The starting design was a 75-residue minibinder that laid two helices against inositol monophosphatase from Alphaproteobacteria. All structures and outcomes described here were computed, and none was measured.

Target sequence: MIVDPEKAAALIAEIAEEEIMPRFGALAEHEIDTKSGPEDFVTAADHAAEARLEKALGGLYPGAAFIGEESAAADLSLVSRLDHERGAFWIVDPLDGTRNFVHGRREFATIVALIENGEIRQGWIYAIPDRACAIGSKGDGAAWRGAPLGPVAAPDGKMSGYRGMNSMAPAWKDRIMDALKKNFESERARCSAYAYINLARGEKDFAVYSRVNPWDHAAGVLLLREIGGRAAYLDDESPYAPRLTVGRPLLVSGSREIWARAAAFLENGV

Starting binder sequence: MTDKEQLEYHLEELGLIIGSYVAEVKFIKREYKKGTYPSYAEDAIKDLKEATEDFVIAYEDWLKNFNKFLKFLAQ

Co-folded model of the target and the binder:
């Protein structure tokens, strides 16, 4: 590990409790007295949390660059640095699950990854309404609420998965939809953070994603890898790396056995 | 990345979202024609609704960046 994982988790929790939860609570009272729409609460929560996370995480690892979801959206060159530059990067999504936040669903999270020389070294997923964190460090495994995660057992019966395929190349989407319908139970992934927690806990078997930006996926991929899982693209079985990609079908699971069983159907469309 | 490369990335992503949305509609239509409409018909309707919302968000994001990159479209 590079930074104290519990010290980082405490800073993430403090910021989320001070900047995100009060705005979620205020939005829940929206119908009583409000002059703003739900989007204003999301934007305010996201901006305030990102600013504080940049300062706090910068203190934990001086010299590490900071890439937030919003700053990356404004300038993709920040993300492309991960491919070409050595050094350390904080990759942060202050508020994952904005659709849930807007609709009053209690599934949203702060996601933080520390990447060094293109390698995912540490990851945090702070499940904000649950006041609980999933923490992983390369070589040190992963934990949820302070309890060790994994290994995840392959089920005897029909596997269940998440699908996040709204930007997947059409030929792959058709193949995967057919395979999912024939062989698996699946549902939409509504919050990548909670999806990764559920995969790491064995409550879902796999997920298929096409939009796999590092601020949403790097931490979760680390968690799954540390418990014996796999994250790799179905089109060439190359491992996930924190970089810009478009349209490729990423398969993730907390178990390499589950990954292989799911991939056998999904790659071939059976 | 150059401004042109960033615009090309955003346009490619938008194109993939459109293509993926069309694929979902075709899937639903195909299953309806078979008379074996999926056991999760409610989920299919929700999937289409959410895909529509994702498209609107992506299109609006592209529009927000359009002025930034507009001057580089002349190639």

The first helix supplied most of the modelled interface. At one end, binder Met1, Gln6, Tyr9 and His10 gathered around target Leu76, while binder Tyr9, Glu12 and Leu16 lay against target Val246. In the middle, binder Ser20 hydrogen-bonded to target Lys173 and the backbone of target Met165 and Asn166. Further along, binder Glu24 paired with target Lys173, and binder Phe27 rested on target Met177 and Lys181. The second helix presented acidic side chains to target Arg99, Arg163 and Arg188. This design served as the first lead.

## Mutant 1: Ile17Val/Ser20Thr/Glu31Ile

With Ile17Val/Ser20Thr/Glu31Ile, the binder was predicted to hold the target far less firmly. No reliable pose emerged, so only the old contacts could be examined. Binder Ile17 had touched target Ser167, binder Ser20 had sat closely against the neighbouring backbone, and binder Glu31 had formed a salt bridge with target Lys181. Threonine's extra methyl group may have crowded the serine site, but the loss could not be assigned to any one edit.

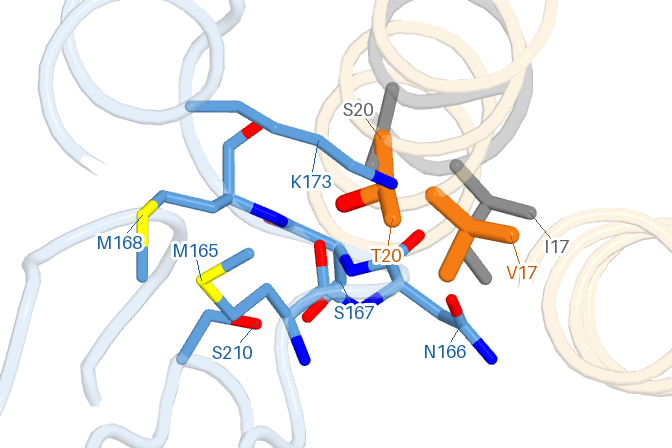
Ser20Thr and Ile17Val overlaid on the earlier pose near target Met165 to Met168 and Lys173, with old side chains gray, new ones orange and target residues blue. Throughout, dashed lines are the polar contacts of just the one model drawn; some don't hold up in repeat predictions, and the text doesn't count them.

## Mutant 2: Asn65Asp

In the Asn65Asp mutant, predicted recognition of the target was far poorer than in the current lead. Binder Asn65, on the second helix, had made no persistent contact, and the mutant could not be placed with confidence. The edit added a negative charge with little change of shape, and the contacts did not explain so large an effect.

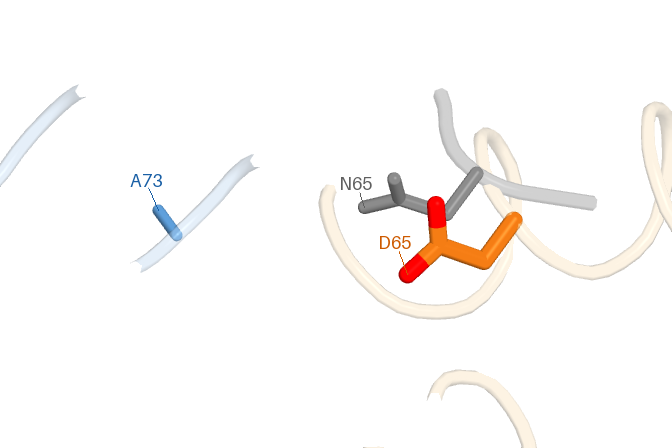
Asn65Asp overlaid on the earlier pose, beside target Ala73.

## Mutant 3: Asp3Lys/Glu13Val/Leu16Tyr

The modelled grip of the Asp3Lys/Glu13Val/Leu16Tyr mutant on the target tightened. Binder position 3 made no lasting contact before or after. Binder position 13 exchanged a salt bridge with target Arg211 for nonpolar contact with target Val246. Binder Tyr16 kept the leucine's contacts with target Ala169 and Val246 and also reached Ser167 and Gly247, although binder Tyr9 and Glu12 lost touch with target Val246.

A broad ring beside a small hydrophobic side chain plausibly covered these uncharged loop residues better, though no edit was tested alone. All three were carried forward in the new lead.

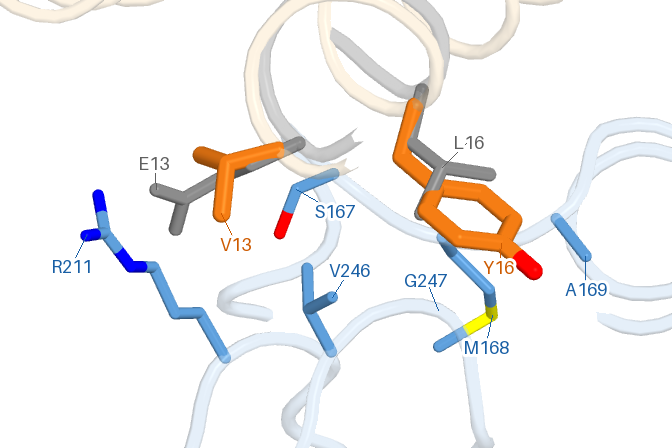
Leu16Tyr and Glu13Val with target Ser167, Ala169, Arg211, Val246 and Gly247.

## Mutant 4: Tyr9Arg/Glu31Asp/Glu50Leu

Tyr9Arg/Glu31Asp/Glu50Leu was predicted to be a strongly affinity-reducing change, and it yielded no dependable pose. In the current lead, binder Tyr9 lay against target Leu76 and Leu244, binder Glu31 paired with target Lys181, and binder Glu50 contacted target Arg99 and paired with Arg188. The edits thus put a charge on a hydrophobic patch, shortened one salt-bridging acid and replaced another with a nonpolar side chain. Any of these could have contributed.

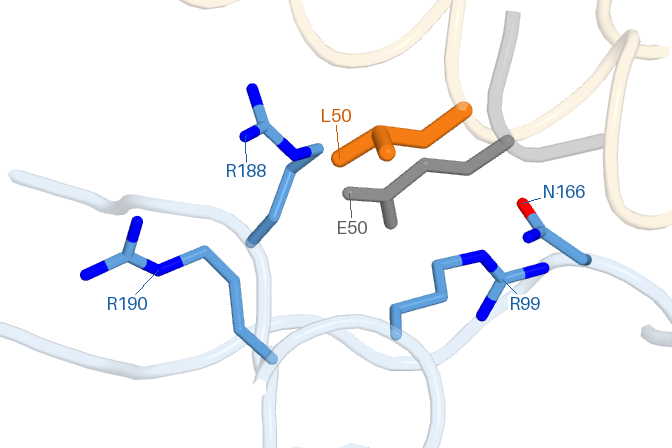
Glu50Leu overlaid on the earlier pose, among target Arg99, Asn166, Arg188 and Arg190.

## Mutant 5: Lys26Glu

The Lys26Glu mutant's predicted affinity for the target was essentially maintained. Neither side chain at binder position 26 engaged the target consistently, which probably explains why the charge reversal was tolerated. A salt bridge appeared elsewhere, between binder Asp43 and target Arg163, without evident benefit. The edit was not kept.

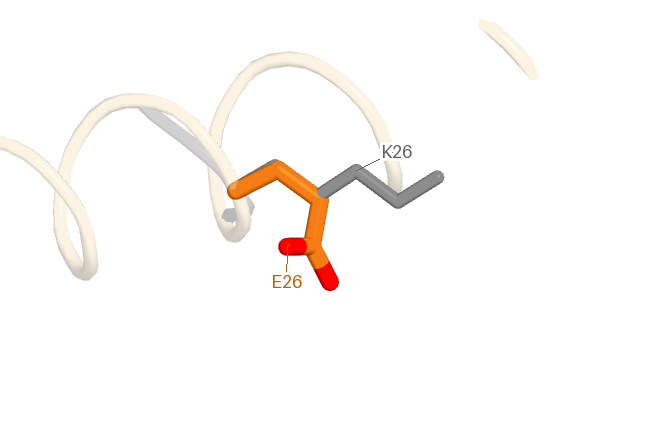
Lys26Glu, with no target residue near enough to be drawn.

## Mutant 6: Phe27Lys

The Phe27Lys mutant was predicted to bind the target more tightly than the current lead. Binder Phe27 had rested on target Met177 and Lys181, whereas the lysine formed salt bridges with Asp174 and Asp178 on the same target helix. That surface offered both nonpolar and acidic partners, and the lysine apparently profited from the latter.

Elsewhere, binder Glu50 and Glu53 gained salt bridges with target Arg163 and Arg188, respectively, while hydrogen bonds to target Ser77 and the Asn166 backbone were lost. The gain may therefore not have been purely local. This mutant became the current lead.

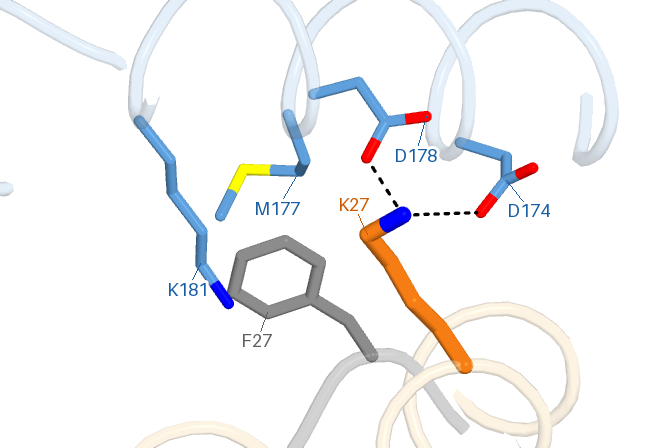
Phe27Lys with target Asp174, Met177, Asp178 and Lys181.

## Mutant 7: Ala23Val/Ile57Leu/Asn65Val

With Ala23Val/Ile57Leu/Asn65Val, the binder was expected to hold the target much less firmly, and its position became uncertain. In the current lead, binder Ala23 touched target Pro170, binder Ile57 met target Arg99 through packing and a backbone hydrogen bond, and binder Asn65 now lay against target Ala73. Added bulk at position 23 or altered branching at the other two might have spoiled a close fit, but these possibilities could not be separated.

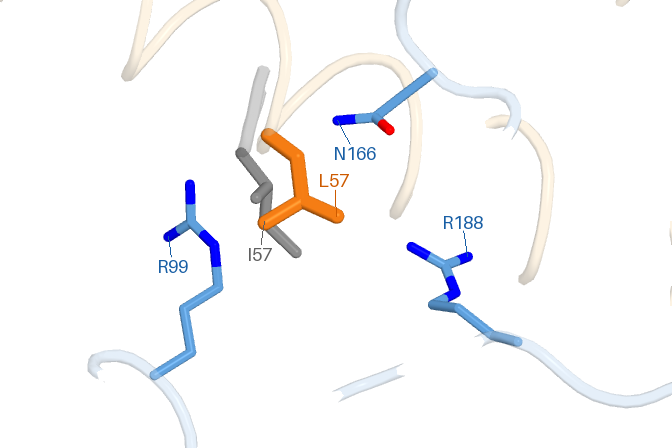
Ile57Leu with target Arg99, Asn166 and Arg188.

## Mutant 8: Met1Glu/Glu12Lys/Tyr16Ile

In the Met1Glu/Glu12Lys/Tyr16Ile mutant, computed recognition of the target fell far below that of the current lead. Binder Met1 had covered target Leu76, Ser77 and Ser80, and binder Glu12 had regained contact with target Val246; neither replacement held on to these partners. Binder Ile16 still reached target Ser167, Val246 and Gly247, but not Ala169.

Binder Ser20 also switched its backbone partner from target Met165 to Met168, and the salt bridge from binder Glu24 to target Lys173 disappeared. Together, the changes suggested that the first helix was less well seated.

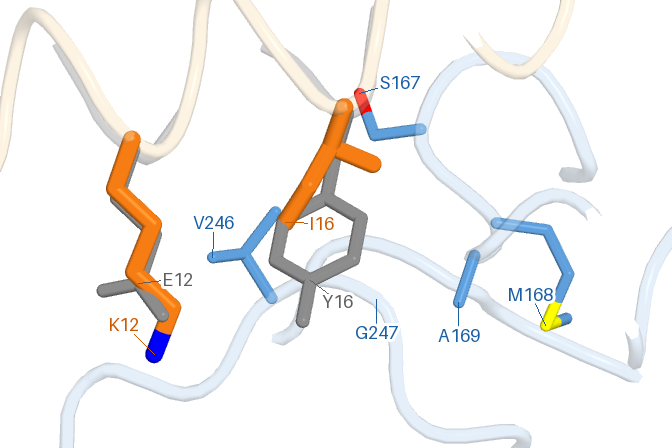
Tyr16Ile and Glu12Lys with target Ser167, Met168, Ala169, Val246 and Gly247.

## Mutant 9: Asn65Asp

The predicted grip of the Asn65Asp mutant, now made from the current lead, neither tightened nor loosened appreciably. Binder Asp65 stayed against target Ala73 and gained a salt bridge with target Arg211, but also came close to the like charge of target Glu69. Attraction and repulsion may have cancelled, and the edit was not adopted. The contrast with mutant 2 indicated that its effect depended on the rest of the binder.

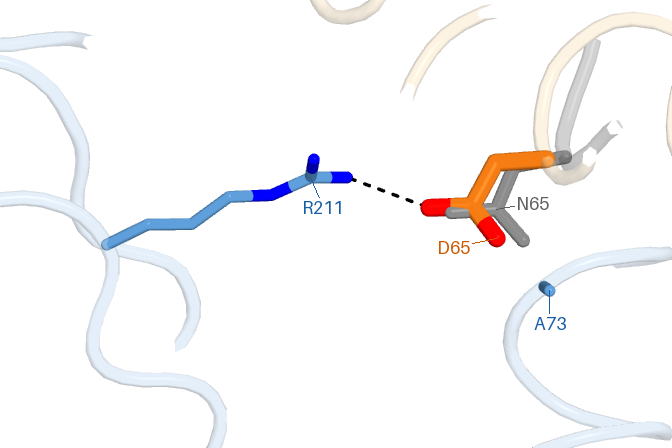
Asn65Asp with target Ala73 and Arg211.

## Mutant 10: Lys27Phe/Ser39Asn/Asn65Asp

Lys27Phe/Ser39Asn/Asn65Asp was predicted to be an affinity-enhancing change. The restored binder Phe27 gave up the lysine's salt bridges and lay across target Met177, Asp178 and Lys181. Nearby, binder Glu24 gained packing against target Lys173 and Met177, as did binder Glu31 against target Lys181. Binder position 39, in the connecting loop, remained out of steady contact, and binder Asp65 simply touched target Ala73.

Closer packing along the target helix may have compensated for the lost salt bridges. However, lysine had outperformed phenylalanine in mutant 6, so the reversion could not be credited on its own. All three edits passed into the new lead.

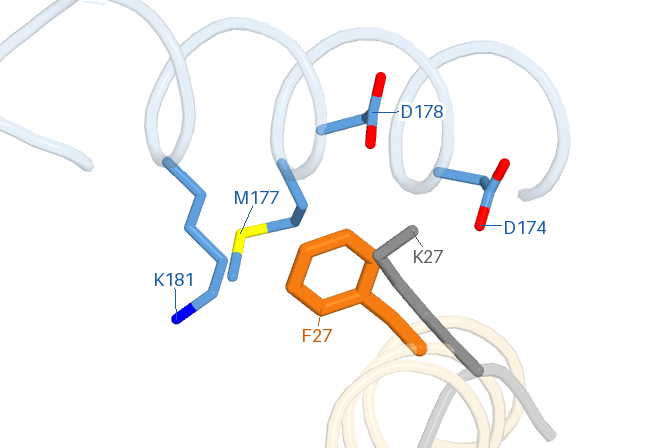
Lys27Phe with target Asp174, Met177, Asp178 and Lys181.

## Mutant 11: Gln6Leu/Ile17Thr/Glu24Ser

The Gln6Leu/Ile17Thr/Glu24Ser mutant's computed affinity stayed about level with that of the current lead. Binder Leu6 retained contact with target Leu76 but lacked the glutamine's hydrogen bonds to target Asp75 and the Leu76 backbone. Binder Thr17 hydrogen-bonded to target Ser167, which the isoleucine had only touched. Binder Ser24 replaced the salt bridge to target Lys173 with a hydrogen bond and no longer reached target Met177. Gains and losses seemingly balanced, and the lead was unchanged.

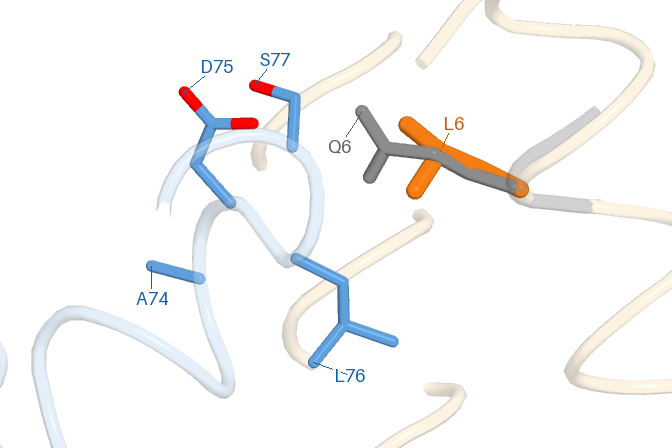
Gln6Leu with target Ala74, Asp75, Leu76 and Ser77.

## Mutant 12: Glu12Arg/Glu24Tyr/Glu31Gly

The Glu12Arg/Glu24Tyr/Glu31Gly mutant was predicted to bind the target more loosely. Binder Arg12 only grazed target Val246. Binder Tyr24 preserved the packing against target Lys173 and Met177 but could not form the glutamate's salt bridge. Binder Gly31 lost contact with target Lys181, and glycine also tends to destabilize helices. These losses apparently outweighed both the removal of an acid near target Asp178 and new salt bridges from binder Asp47 to target Lys181 and binder Glu50 to target Arg163.

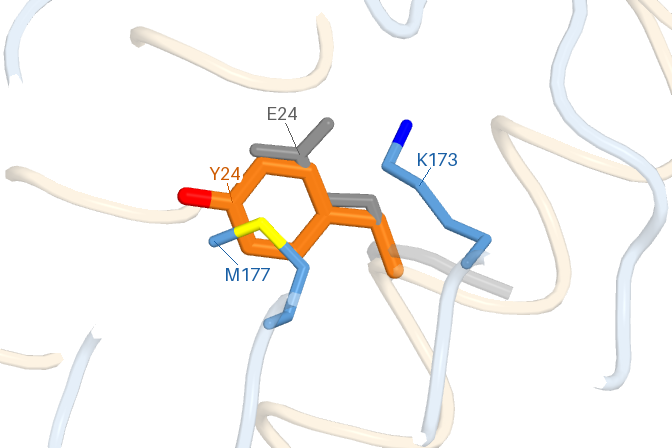
Glu24Tyr with target Lys173 and Met177.

## Mutant 13: Phe72Tyr

With Phe72Tyr, the binder was predicted to hold the target about as firmly as before. Both rings, near the end of the binder's second helix, lay against target Ala74 and Asp75. The added hydroxyl found no hydrogen-bonding partner on the target and so probably contributed little. The edit was not retained.

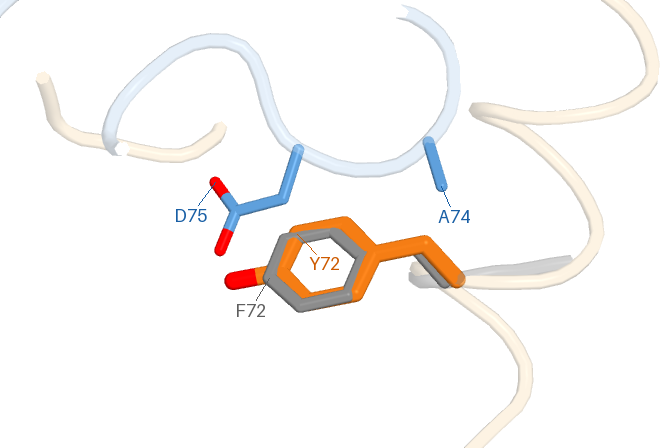
Phe72Tyr with target Ala74 and Asp75.

## Mutant 14: Arg30Tyr/Tyr37Ile/Ala58Lys

In the Arg30Tyr/Tyr37Ile/Ala58Lys mutant, predicted recognition was far poorer than in the current lead. Binder position 30 lost its salt bridge with target Asp174, and binder position 37 lost a marginal contact with target Lys181. Binder Lys58 pressed against target Asn166, which the alanine had scarcely reached.

More distant contacts with target Val246, Ser167 and Ala74 also lapsed. The lost charge pair and a long cationic side chain in an arginine-rich region were both plausible causes, though neither was isolated.

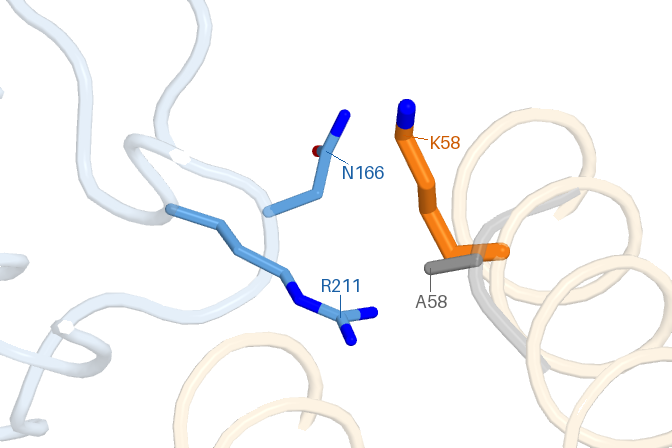
Ala58Lys with target Asn166 and Arg211.

## What the target asked of a binder

The best design was mutant 10, which had a confidently modelled interface and was predicted to bind far better than the start. Its net edits were Asp3Lys/Glu13Val/Leu16Tyr/Ser39Asn/Asn65Asp.

Final binder sequence: MTKKEQLEYHLEVLGYIIGSYVAEVKFIKREYKKGTYPNYAEDAIKDLKEATEDFVIAYEDWLKDFNKFLKFLAQ

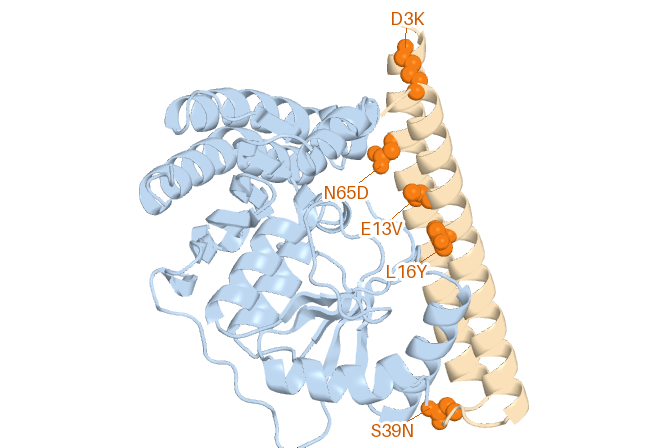
The final complex, with the target pale blue, the binder pale orange and side chains that differ from the start as orange spheres.

The predictions favored nonpolar coverage of target Leu76, Leu244 and Val246 by binder Met1, Tyr9 and Tyr16, with valine at binder position 13. The best design also kept a small hydrogen-bonding Ser20 by the target Met165 backbone, a compact Ala23 against target Pro170, and polar pairing from Glu24 to target Lys173 and Arg30 to target Asp174. Binder position 27 could use either a ring on target Met177 or a lysine between target Asp174 and Asp178, depending on context.

On the binder's second helix, the predictions favored acids facing target Arg188 (Glu50, Glu53 and Asp54) and Arg99 (Glu60). Binder Lys64 paired with target Glu39, and either phenylalanine or tyrosine served at binder position 72.

They weighed against charges at binder positions 1 and 9, basic residues at 12 and 58, extra bulk at 20 and 23, and loss of the charged side chains at 30 and 50. Every mutant that altered binder Glu31 also fared worse, despite that residue's proximity to target Asp178. Because these cautions came from combined edits, they identified changes best avoided without establishing the cost of each.